Engineer: How does a small protein grip a surface where greasy side chains lie among acids and bases? It has to cover the former without stranding the charges away from water. The target is phosphopantetheine adenylyltransferase from Eubacteriales.

Target sequence: MKACIYPGSFDPITKGHMDIIGRARNLFPKVFVGVLNNPAKRNLFSVDKRIEMIRRAAAGMDGVEVVAFDGLLVELMKKLDCRIIIRGLRTGTDLELEQQLSVINGKLLPGAETVALLSKPETYFISSSAVRELIEFRADISDYVPKEVADMINGGNAK

Starting minibinder: GKEELEEEIKDVFDDIDNVEVEIKESELLPDVIMVNINDLDDDDPDEPPRAFLIEFPGLPPVVIEIDESLYNEDKIEKVEDLLEKYLEEKKSQ

Co-folded model of the target and the binder:
């Protein structure tokens, strides 16, 4: 079975990310969602919490598996025997940087290919950083993240 | 050692607060060394890093990933020089 991997920090996962996951699933029978565990980054949510959010959001989707990694993406890809990387593109600067990473990944793991999916008009402005700002101010996030994710984030404040 | 190298690389960015440097060796891709240079105050972890594959003759290849906010060509050149010197010294031990 052909598989792809969609890597990112997902802090938290957004409706924009879910759109890319769904479109990747239309192209490939198996989608790995690779959650980067980089302790040097200030993430709002722990890697375990981010994984749980994605799993709840994708619970109705067959062929989506969430995995964590903390080294090179190509190390995870070799372990999973996966050669296709899915990326979402929102800006032109992202394309330049993604091209650099694609060249490096192809050198480190022969046969690695990157497939870029352009963000749609209704989601291109949704970013995890914008969502994190809304969370900090306790603002409504329901338009930007899956319902299951919003419930997890808001659930600690229910009492 | 490795911790000394991380500190030397961090000093290249001494004009910027809250920089972290981490050097990792790959378990599944032997001889590849990864260097992460991160701005701890960067609040967009979904932005892709700028990346470089550095191949030194007769030495292990190095992948440098650096937060875009820290990227500077002169600083990267200094980091490359430090890495080459470290790897040459390690090879001769």

Analyst: All the structures and outcomes here are computed predictions, untested by experiment.

Engineer: The first trial is E20R/E65V, on the binder's first and fourth strands. E20 only grazes target A40, and E65 target L101.

Analyst: It underperforms the start in silico. No reliable pose emerges, so contacts cannot explain why.

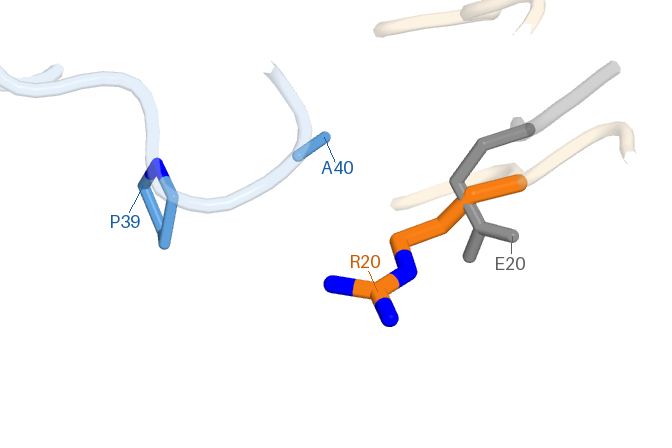
E20R near target P39 and A40, with the old side chain gray, the new one orange and target residues blue. In every panel, a dashed line is a polar contact in that particular model; some don't hold up in repeat predictions, and the text doesn't count them.

Engineer: What about D46N/P49I? In this binder loop, D46 brushes target S9 and S128, and P49 brushes target L97.

Analyst: The pair is predicted to bind worse than the start. Its placement is uncertain, leaving the cause open.

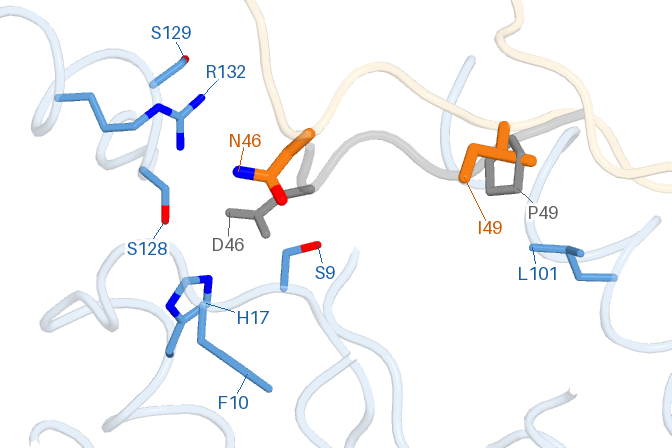
D46N/P49I laid onto the earlier pose, with target S9, H17, L101 and S128.

Engineer: R50L/D67V replaces a third-strand arginine lying against target L97 and a loop aspartate salt-bridged to target K41.

Analyst: It is inferior by the score. Losing the bridge could matter, but there is no trustworthy pose to support that.

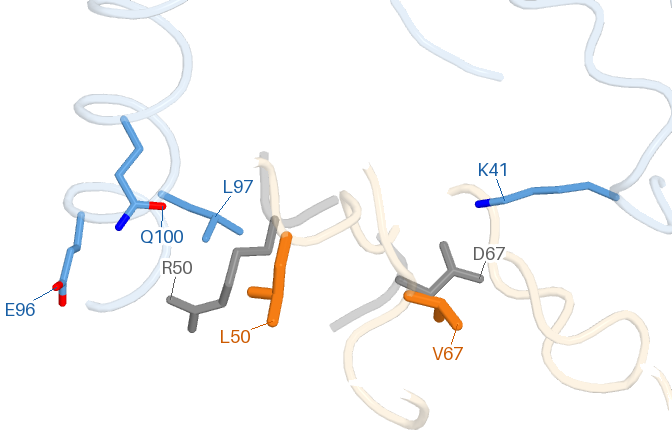
R50L/D67V with target K41, E96, L97 and Q100.

Engineer: R50H/L53P changes that arginine again, plus a leucine on the same strand that meets target I104 and K107.

Analyst: This is expected to reduce affinity, so the start remains the working design. The pose is unresolved. Proline lacks a backbone NH and might disrupt the strand, though its effect is not isolated.

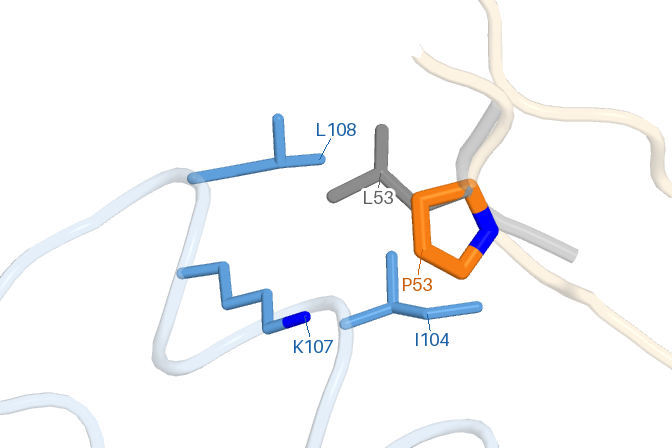
L53P laid onto the earlier pose, with target I104, K107 and L108.

Engineer: L29Y/P45G alters two binder loops. L29 rests on target V74 and E75, while P45 touches target R132 and hydrogen-bonds through its backbone to target S9.

Analyst: It outperforms the start by a wide margin in silico and becomes the working design. Y29 keeps the leucine's partners, while G45 only skims target S129 and R132. Binder E22, K24 and E27 gain contacts with target P39, D70 and E75 respectively, although others disappear, including binder V32 against target L108. A larger ring or a looser loop may let the binder settle differently.

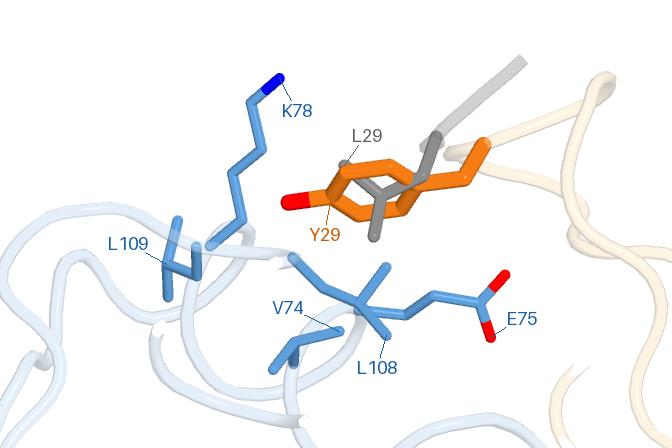
L29Y among target V74, E75, K78, L108 and L109.

Engineer: And E22Y/M34L? On the binder's first strand E22 touches target P39, and on its second M34 covers target G71 and L72.

Analyst: The pair is predicted to bind better, and both replacements carry forward. Each keeps its partners, and binder N36 gains a hydrogen bond and packing with target N38. Aromatic rings stack well on proline, and leucine is less flexible than methionine, so either could contribute.

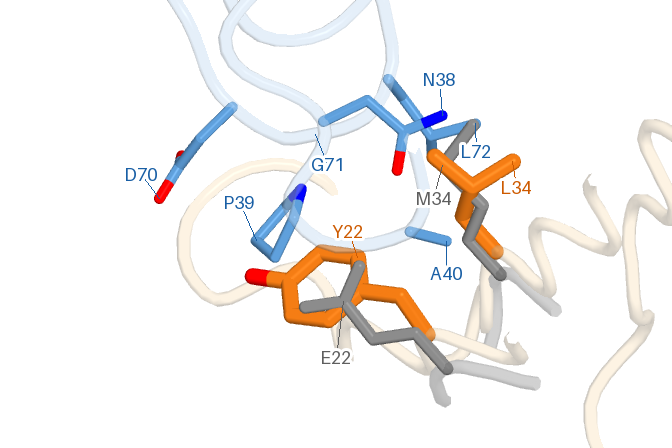
E22Y/M34L with target N38, P39, G71 and L72.

Engineer: In E20A/P48L, binder E20 now rests against target A40, and the loop residue P48 against target D94, L97 and E98.

Analyst: It underperforms the working design in silico. A20 still meets A40, but L48 loses D94. Nearby, binder D46, P49 and R50 lose contacts with target H17, L101 and L97 respectively, suggesting that the proline helps shape this loop.

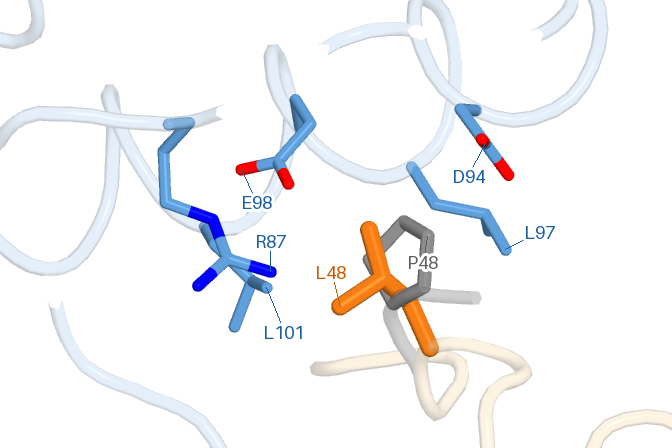
P48L with target R87, D94, L97, E98 and L101.

Engineer: Y29F/G45P removes a hydroxyl and restores the proline. In the working design, Y29 now lies on target L108 and hydrogen-bonds to its backbone, while G45 skims target S129 and R132.

Analyst: This is superior by the score and becomes the working design. F29 nestles against target V74, E75, K78 and L109, P45 against target S128, S129 and R132, and binder E68 reaches target L97. Without a hydroxyl to satisfy, the ring may fit better among those side chains' hydrocarbon portions. Since both removing and restoring the proline accompany gains, its own contribution is unclear.

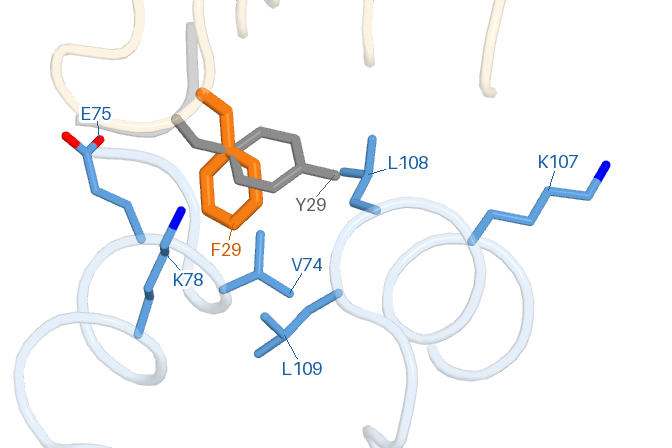
Y29F with target V74, E75, K78, L108 and L109.

Engineer: What happens with L40V/V63G? Binder loop residue L40 contacts target K41 and R42, with a backbone hydrogen bond to R42. V63, on the fourth strand, touches target L72 and I104.

Analyst: It is predicted to bind far worse. V40 retains only packing against R42, G63 has no stable contact, and binder K24 loses its salt bridge to target D70. Glycine plausibly both uncovers a hydrophobic patch and loosens the strand.

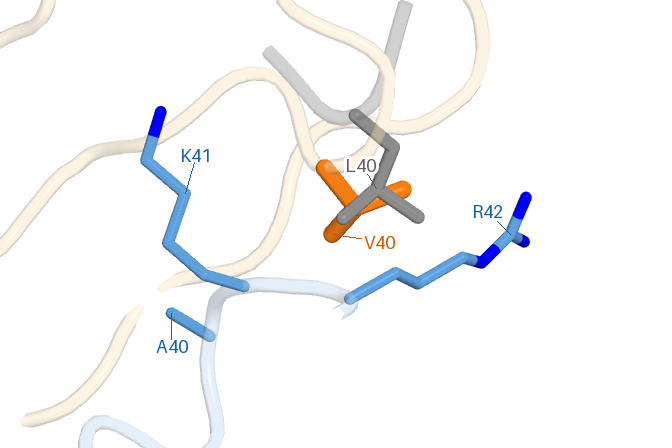
L40V beside target A40, K41 and R42.

Engineer: D44R/E47L replaces two binder loop acids. D44 lightly touches target K41 and S129, and E47 target D94 and L97.

Analyst: The change is expected to reduce affinity. Both new side chains remain marginal contacts, but binder P45 leaves target S128 and R132, and binder D46 loses its hydrogen bond to target H17. The cost may be indirect, through the loop's shape or charge.

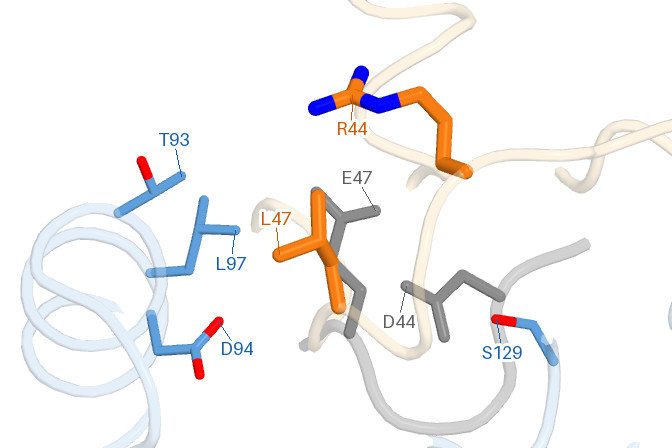
D44R/E47L with target T93, D94, L97 and S129.

Engineer: How about Y22L/L28E? Binder Y22 covers target P39 and A40. L28, in a loop, meets target E75 and K79 and bonds to E75 through its backbone.

Analyst: Predicted binding is about the same, and the working design stays. L22 keeps P39, while E28 makes no lasting contact. Binder S26 and E27 lose hydrogen bonds to E75, perhaps offset by binder P30 settling on target L72 and V74.

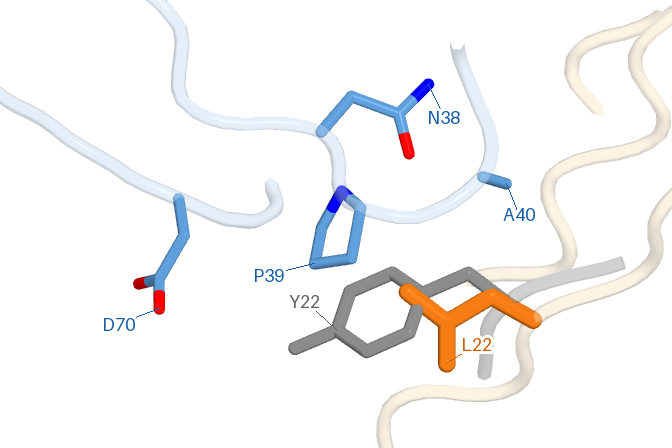
Y22L with target N38, P39, A40 and D70.

Engineer: Y22M/D43Q replaces the same tyrosine and a loop aspartate that forms a salt bridge with target K41.

Analyst: By the score, it is inferior. M22 keeps P39, Q43 merely brushes target S129, and binder N36 loses its hydrogen bond to target N38. Because leucine at 22 also gives up A40 without an overall penalty, the missing bridge is the likelier cause.

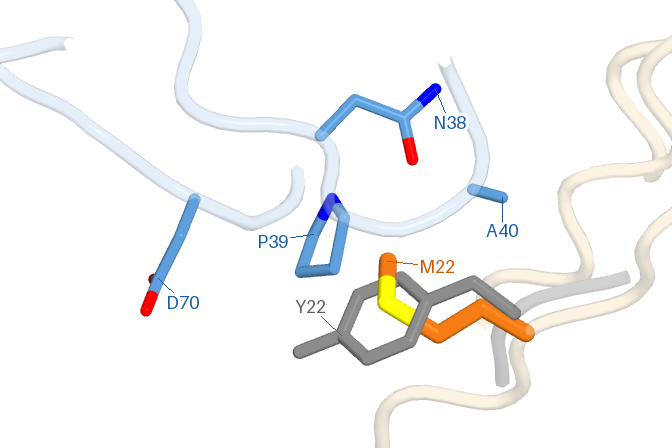
Y22M with target N38, P39, A40 and D70.

Engineer: Consider L40D/D46Y. Binder L40 lies along target K41 and R42. Binder D46 now hydrogen-bonds to target H17 and S128, touches S127 and pairs with R90.

Analyst: It underperforms severely in silico. D40 hardly reaches its neighbors, and Y46 lies instead against target G88, L89, R90 and S119. A bulky neutral ring probably cannot replace a compact carboxylate in that polar site, though lost packing at 40 may also count.

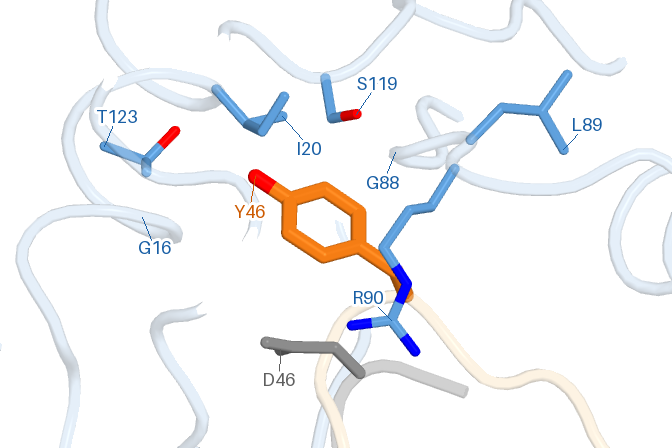
D46Y with the old binder laid onto the new pose, showing target G88, L89, R90 and S119.

Engineer: D46H/E68W changes that aspartate again, along with a loop glutamate resting on target L97.

Analyst: This variant is predicted to bind worse. W68 keeps L97. H46 abandons the aspartate's partners to hydrogen-bond with target D94 and touch L97, while binder P45 and P49 lose packing. That again suggests the acid anchors this loop.

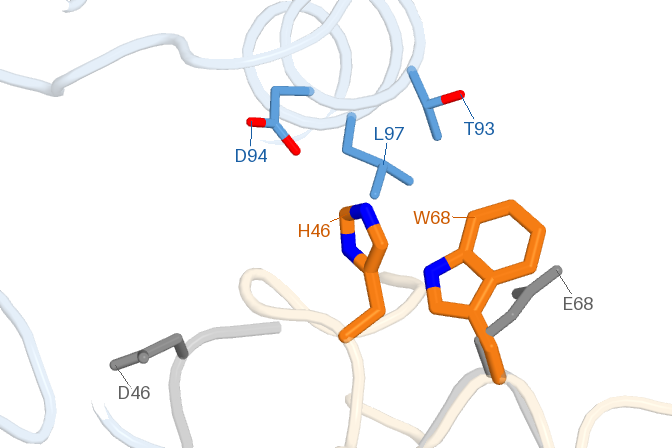
D46H/E68W with the old binder laid onto the new pose, showing target T93, D94 and L97.

Engineer: And E27R/D41N, both in binder loops? E27 bonds through its backbone to target E75, placing like charges close together. D41 is salt-bridged to target R42.

Analyst: It is about level by the score and is not kept. R27 only grazes E75, and N41 only grazes R42. Relief of repulsion may balance the lost bonds, or these interactions may simply contribute little.

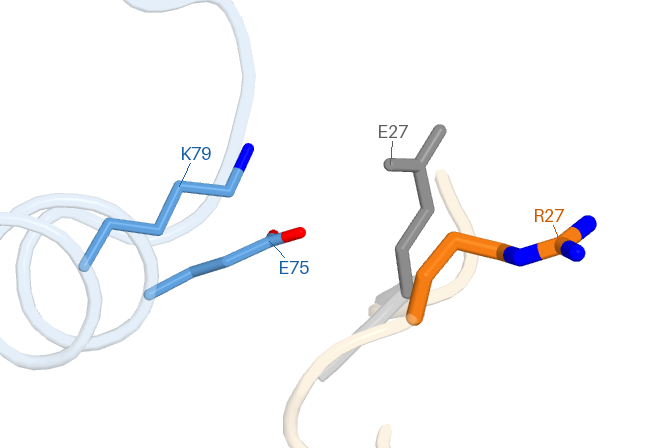
E27R near target E75 and K79.

Engineer: F29V/V32M replaces the ring lying against target V74, E75, K78 and L109, and a loop valine touching target L72.

Analyst: Expected affinity falls. V29 has no persistent contact, although M32 spans target L72 and L108. Binder V63 also loses target I104. Valine seems too short to fill the ring's place.

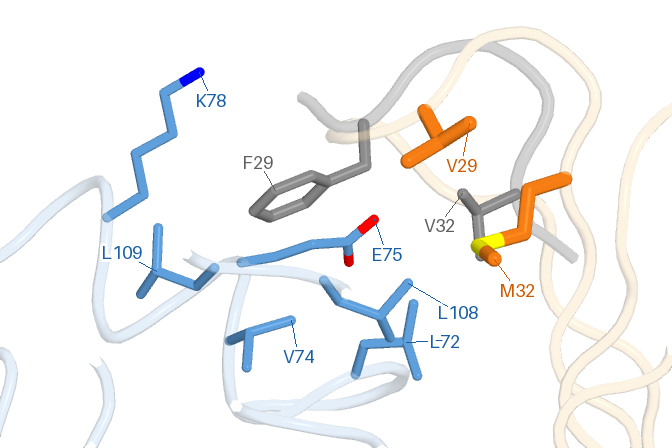
F29V/V32M with target L72, V74, E75, K78, L108 and L109.

Engineer: What of L40I/E47H? Binder L40 contacts target K41 and R42, and binder E47 skims target D94 and L97.

Analyst: There is little change in silico, so the working design stands. H47 brushes D94, and I40 retains only packing against R42, just as valine does. That points toward V63G as the larger problem in L40V/V63G, without proving it.

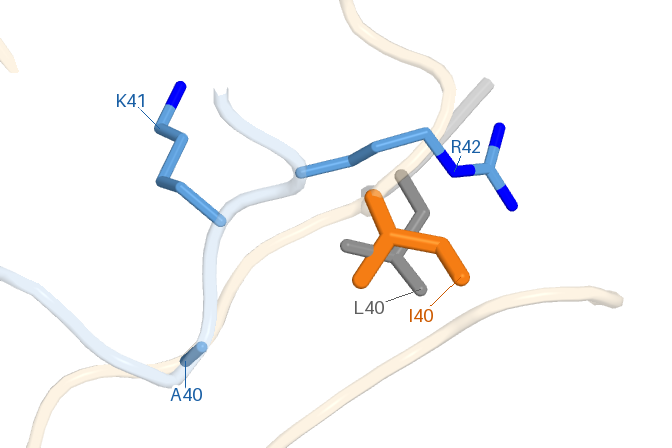
L40I beside target A40, K41 and R42.

Engineer: P49Y/E65V involves two binder residues near target L101. The loop proline rests on it, and the strand glutamate scarcely reaches it.

Analyst: The pair is predicted to bind much worse. Y49 touches target L97 and L101, while V65 has no stable contact. Binder D46 loses its bond to target H17, and binder P45 leaves target S128. Loop distortion is plausible, but E65V also appears in the unfavorable first trial and may share the blame.

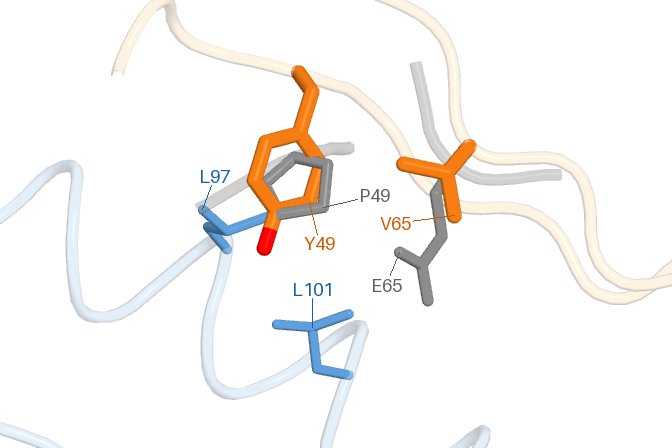
P49Y/E65V with target L97 and L101.

Engineer: Which design comes out best overall?

Analyst: The one reached with Y29F/G45P, which is predicted to bind far better than the start and has a confidently modelled interface. Its net replacements are E22Y/L29F/M34L.

Final sequence: GKEELEEEIKDVFDDIDNVEVYIKESELFPDVILVNINDLDDDDPDEPPRAFLIEFPGLPPVVIEIDESLYNEDKIEKVEDLLEKYLEEKKSQ

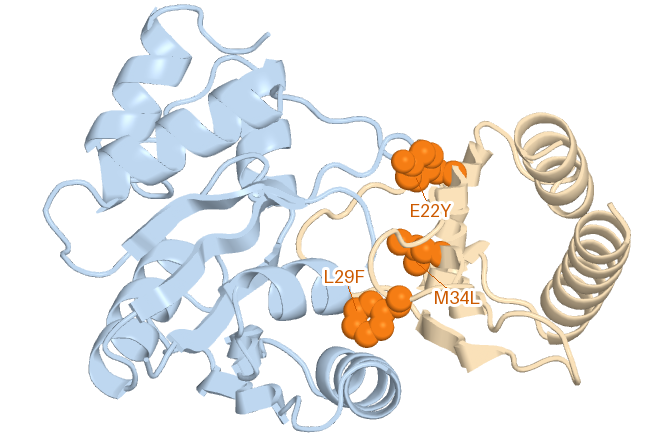
The final complex, with the target pale blue, the binder pale orange and side chains that differ from the start as orange spheres.

Engineer: So what does this target want from a binder?

Analyst: The predictions favor hydrophobic coverage combined with well-placed acids, though paired replacements make each assignment an inference. For packing, they favor phenylalanine at binder 29 against target V74 and L109, leucine at 34 over target L72, and valine at 63 against target L72 and I104. Tyrosine at 22 suits target P39, with leucine apparently tolerated. For polar contacts, they favor aspartate at 46 among target H17, R90 and S128, and probably aspartate at 43 beside target K41.

They also favor keeping binder prolines 48 and 49 along the target helix bearing L97 and L101, and leucine or isoleucine at 40. Binder positions 27, 28 and 41 look more forgiving. The changes to avoid are shrinking 29 or 63, putting proline into a strand, and trading the anchoring acid or those loop prolines for bulk, since a larger side chain can find new contacts while its neighbors lose theirs.